Antibody variants against the Shouchella clausii heme-degrading monooxygenase

The starting design was an antibody Fv that could not be placed reliably on its target, the heme-degrading monooxygenase of Shouchella clausii. All structures and effects described here came from computation on the interface, and none was measured in an experiment.

Target sequence: MVIVANKTLIRKGEGHKLVKRFDKIGKIEMQKGFLGLEVLVNAKEKEVDEVTISTRWETKADFHAWTKSEAFREAHSGRNARPDYILGNEIEFYDVEVVRMPIAQAQ

Starting design: VH: QVQLVQSGAEVKKPGASVKVSCKASGYDFTDYRINWVRQAPGQGLEWMGWIDSLIGQTNYAQKVQGRVTMTADTSTSTAYMDLRSLRSDDTAVYYCARRYRLTWRFKLDVWGQGTTVTVSS VL: DIVMTQTPLSLSVTPGQPASISCKSSQSLFKSVLHLFLYWYLQKPGQPPQLLIYKAKKRASGVPDRFSGSGSGTDFTLKISRVEAEDVGIYYCMQSFLDQATFGQGTKVEIK

Antibody residues are marked heavy or light and numbered sequentially along each chain.

The first mutant combined light F30Y and light L98R, and predicted affinity stayed about the same. Adding a hydroxyl in CDR-L1 and a charge in CDR-L3 left the antibody's position unresolved.

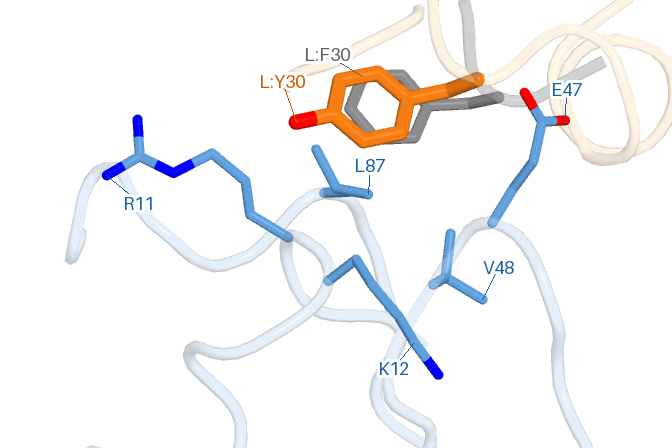
Light F30Y is shown near target R11, K12, E47, V48 and L87, with the old side chain gray, the new one orange and target residues blue. In every panel, a dashed line is a polar contact in that particular model; the description keeps to bonds found in a majority of the models.

Heavy I55D, Y100I and W104E together lowered predicted affinity. They exchanged hydrophobic side chains in CDR-H2 and CDR-H3 for acids and removed a tyrosine ring, but without a dependable pose no particular contact could be blamed.

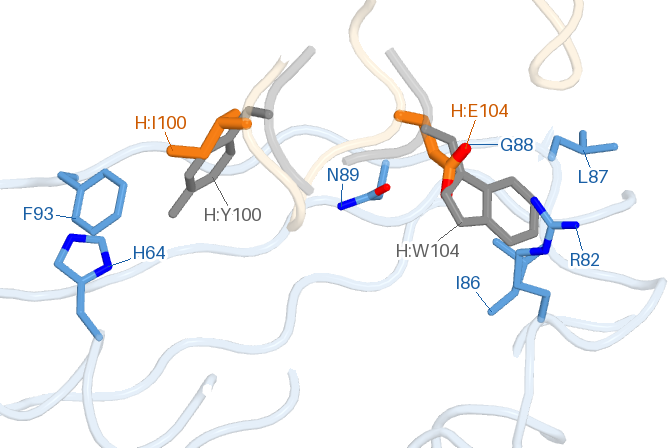
Heavy W104E and Y100I are shown with target H64, R82, I86 to N89 and F93.

With heavy D31W and light D99W, predicted affinity fell. Large rings in place of the CDR-H1 and CDR-L3 acids produced no defined interface.

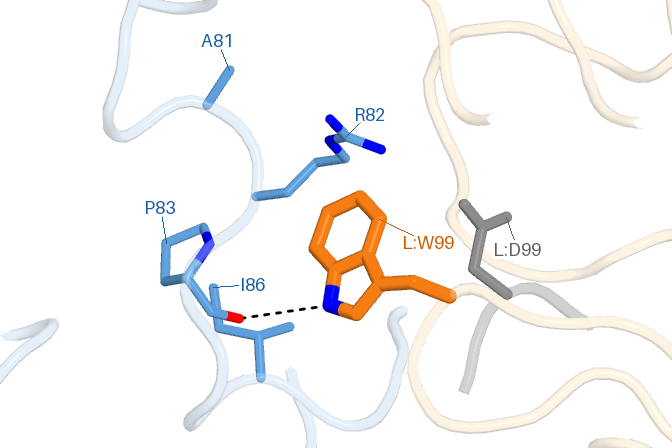
Light D99W is shown with target A81, R82, P83 and I86.

Pairing heavy T30D with heavy W104T made little difference to predicted affinity. An acid in CDR-H1 and a smaller side chain in CDR-H3 still gave no trustworthy placement.

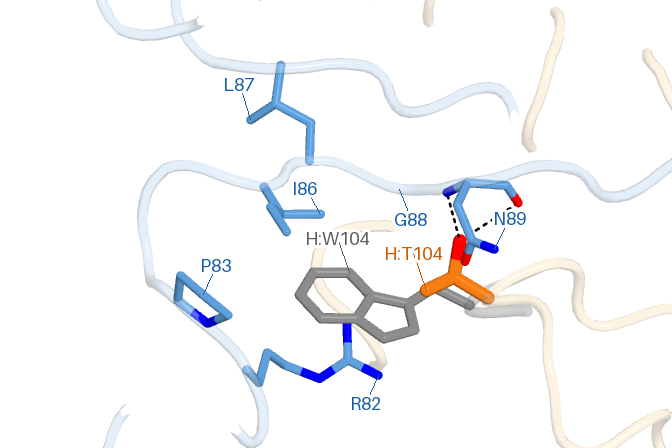
Heavy W104T is shown with target R82, P83 and I86 to N89.

Heavy Q57F and light V33L reduced predicted affinity. Both added hydrophobic bulk, in CDR-H2 and CDR-L1, but there were no reliable contacts to interpret. The starting design remained the best design so far.

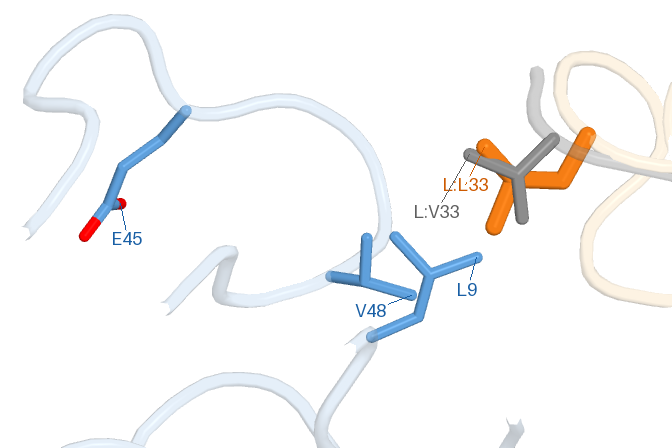
Light V33L is shown with target L9, E45 and V48.

When heavy Q57E was combined with light F30Y, predicted affinity rose sharply, and this mutant became the best design so far. A defined pose emerged. Light Y30 rested against target V48 and L87, with its backbone hydrogen-bonded to target E47. Heavy E57 only grazed target R82, although their opposite charges may have favored the placement. Light F30Y had brought no gain alongside light L98R, which hinted that the glutamate or the pairing mattered, but neither substitution was tested alone.

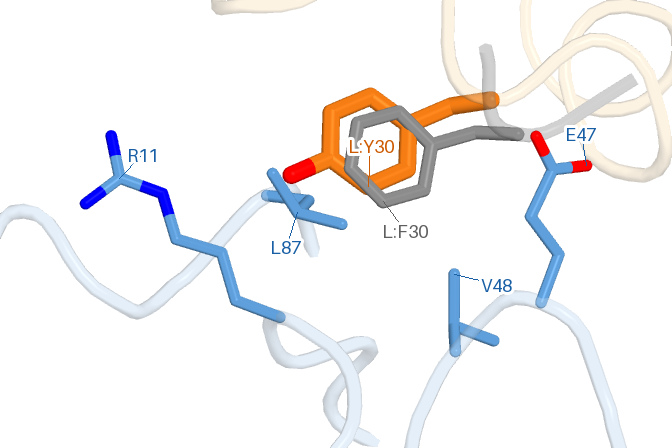
Light F30Y is shown with target R11, E47, V48 and L87.

On that background, heavy T30D, heavy I55L and light L98R left predicted affinity essentially level. Heavy D30 lost the threonine's hydrogen bond to target K68, while heavy L55 lay against target R73 as the isoleucine had. Light R98 kept contact with target L87 and added hydrogen bonds to the target backbone at D84 and L87, but brought its positive charge near target R11. Gains and losses may have cancelled, and the mutant was set aside.

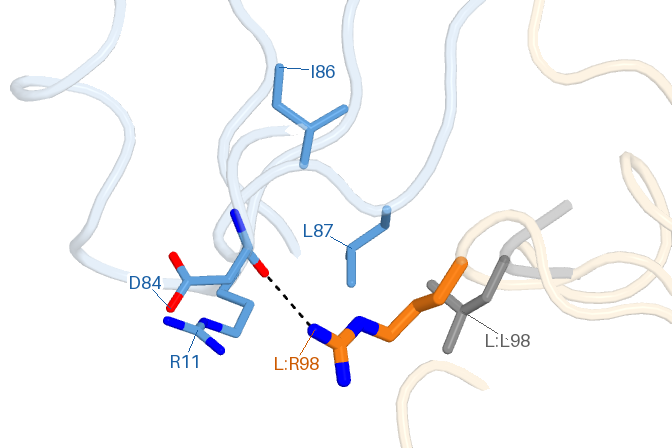
Light L98R is shown with target R11, D84, I86 and L87.

Heavy W104T, heavy R105L and light L98R raised predicted affinity slightly and were carried forward. Heavy W104 had covered target I86, L87 and G88 and bonded through its backbone to target N89. The threonine retained the G88 contact and hydrogen-bonded more extensively with N89, including backbone to backbone. Threonine favors extended conformations, which may suit pairing with this target strand. Heavy L105 still touched target E90 but gave up the arginine's salt bridge. Light R98 again reached the backbone of target D84, close to target R11. These trades might explain why the gain was small.

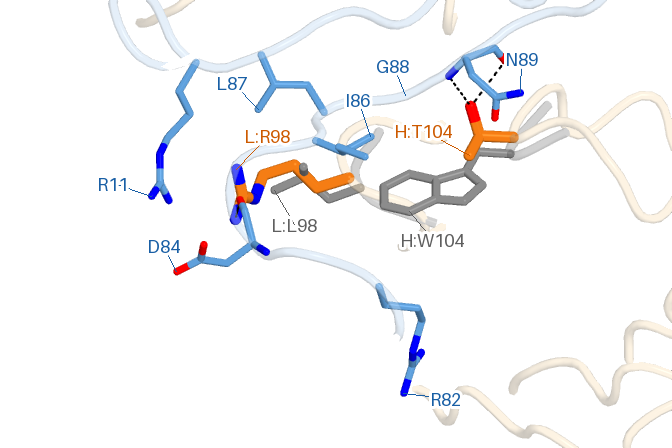
Heavy W104T and light L98R are shown with target R11, R82, D84 and I86 to N89.

The next mutant carried heavy D28W, heavy D31W and light K55N, and predicted affinity fell steeply. Both aspartates had formed salt bridges with target K68. Heavy W28 found no lasting partner, and heavy W31 lay against target K60 and H64 instead. Light N55 reduced the salt bridge with target E90 to a hydrogen bond, and heavy T104 lost its backbone pairing with target N89. New packing apparently could not replace these polar interactions.

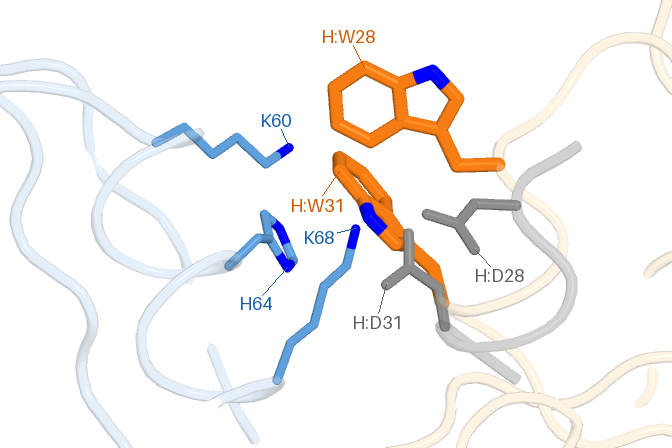
Heavy D31W and D28W are shown with target K60, H64 and K68.

Heavy D31K with light K31V and R98V lowered predicted affinity. The charge reversal at heavy 31 replaced the salt bridge to target K68 with packing against target H64. Light V31 lost the backbone hydrogen bond to target E47. Light V98 avoided the like charge of target R11 and paired with the backbone of target L87, but gave up packing there and the bond to target D84. Losing the K68 bridge was one plausible cause among several.

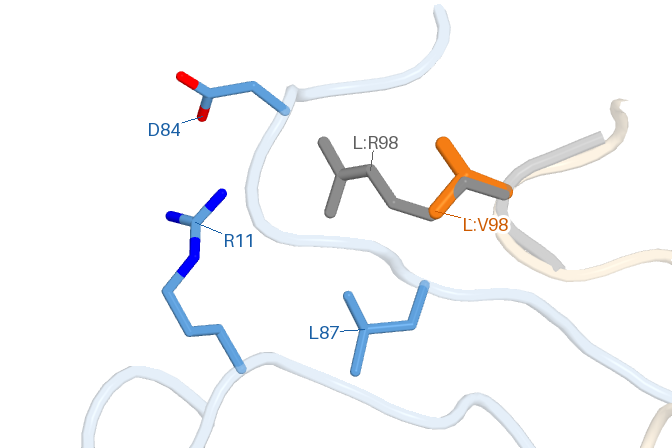
Light R98V is shown with target R11, D84 and L87.

After heavy T58L and light K55F, predicted affinity was about unchanged, and neither was kept. Heavy L58 lost a marginal contact with target R82. Light F55 exchanged the salt bridge to target E90 for packing against target L9 and E90. Nonpolar contact may have compensated for the charge pair, though the pose also shifted.

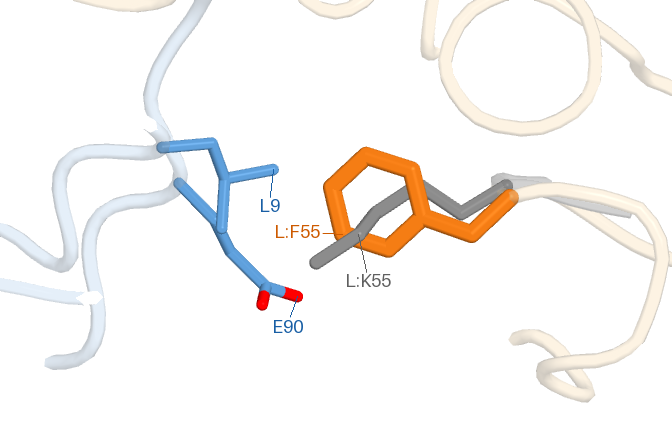
Light K55F is shown with target L9 and E90, with the old binder laid onto the new pose.

Heavy D28Y and light R98W brought a fall in predicted affinity. Heavy Y28 merely brushed target K68, where the aspartate had made a salt bridge. Light W98 spread across target R11 and D84 to L87 but lacked the arginine's hydrogen bond, and heavy T103 lost its bond to the backbone of target N89. Broader aromatic contact again seemed a poor exchange for polar pairing.

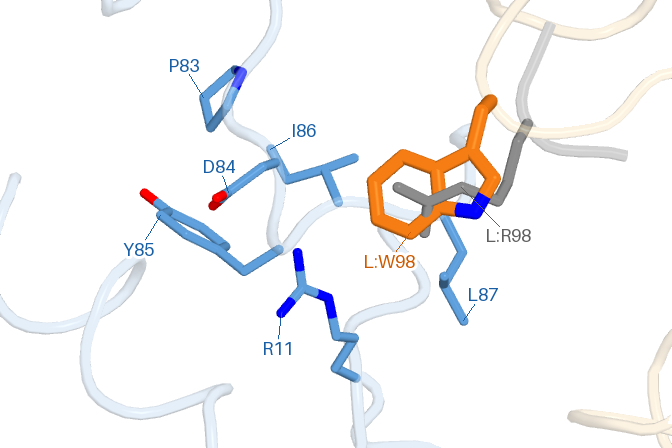
Light R98W is shown with target R11 and P83 to L87.

With light L36I and F97L, predicted affinity rose, giving a new best design so far. Light L36 had scarcely reached target L9 and E90, whereas the isoleucine fitted against target L9, G88, N89 and E90. Light L97 preserved the phenylalanine's contact with target L87. Nearby, light K31 gained packing against target E47 while light S32 lost its hydrogen bonds to it. The contacts suggested that a beta-branched side chain at light 36 fitted the sheet better, but the substitutions were not tested separately.

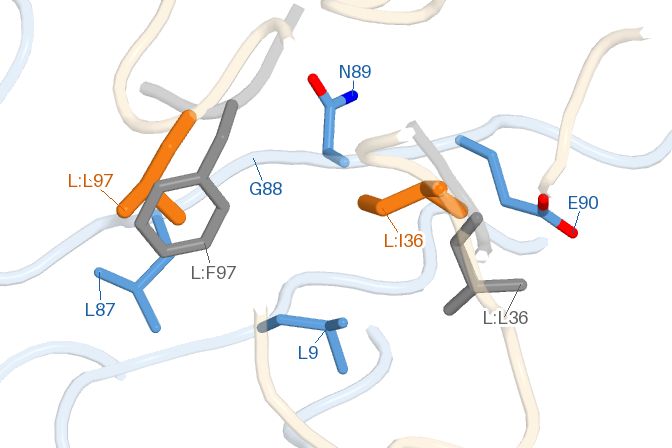
Light L36I and F97L are shown with target L9 and L87 to E90.

Heavy R33K and light D99G decreased predicted affinity. Neither side chain at heavy 33 contacted the target consistently, and light G99 lost only a glancing contact with target L87. Yet the pose shifted, and target R82 lost its salt bridge with heavy E57 and its hydrogen bond with the heavy T58 backbone. The replaced residues may have helped hold the loops in position.

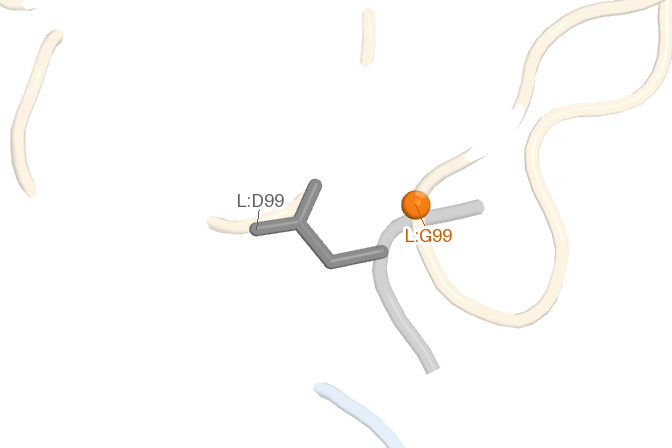
Light D99G is shown with no target residue close enough to draw.

Heavy T104H with light Y30F sent predicted affinity far down. The contacts did not explain this. Heavy H104 kept the threonine's interactions with target G88 and N89 and added a hydrogen bond to N89, while light F30 touched target E47, V48 and L87 just as the tyrosine had.

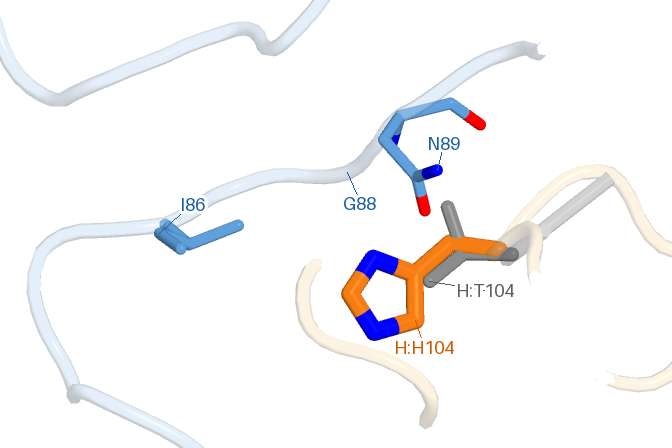
Heavy T104H is shown with target I86, G88 and N89.

The best design overall carried heavy Q57E, W104T and R105L with light F30Y, L36I, F97L and L98R. Its predicted affinity was far above that of the start, and its interface was modelled with moderate confidence.

Final design: VH: QVQLVQSGAEVKKPGASVKVSCKASGYDFTDYRINWVRQAPGQGLEWMGWIDSLIGETNYAQKVQGRVTMTADTSTSTAYMDLRSLRSDDTAVYYCARRYRLTTLFKLDVWGQGTTVTVSS VL: DIVMTQTPLSLSVTPGQPASISCKSSQSLYKSVLHIFLYWYLQKPGQPPQLLIYKAKKRASGVPDRFSGSGSGTDFTLKISRVEAEDVGIYYCMQSLRDQATFGQGTKVEIK

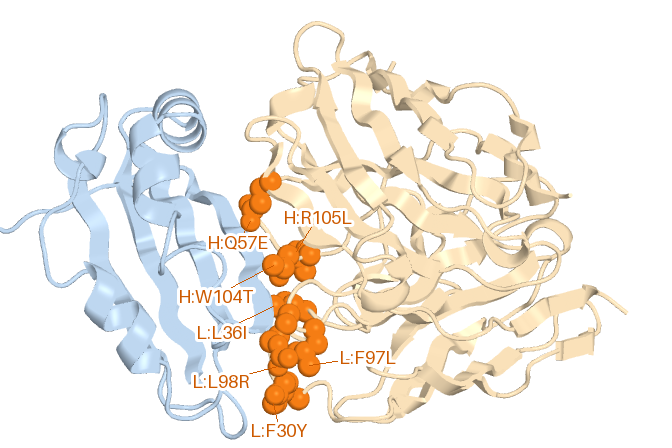
The final complex is shown with the target pale blue, the binder pale orange and side chains that differ from the start as orange spheres.

The predictions favored a binder that followed the target strand from L87 to I91, with complementary charges around it. Heavy L102, T103 and T104 hydrogen-bonded to target N89, and heavy L102 supplied a hydrophobic side chain for target F63, T67 and I91. Aliphatic side chains at light 36 and 97, together with light F37 and Y30, covered the target patch of L9, V48 and L87, while light 31 to 33 hydrogen-bonded to target E45 and E47. Acids were favored at heavy 28 and 31 opposite target K68, and at heavy 57 opposite target R82. Light K55 paired with target E90, although a mutant with phenylalanine there was tolerated.

The predictions argued against removing the acids facing target K68 or trading polar contacts at heavy 28, heavy 31 and light 98 for aromatic bulk. They also favored keeping heavy T104 with light Y30, and heavy R33 with light D99, even where direct contacts made replacement look harmless. Because every mutant combined substitutions, these preferences were firmer for the combinations than for any single position.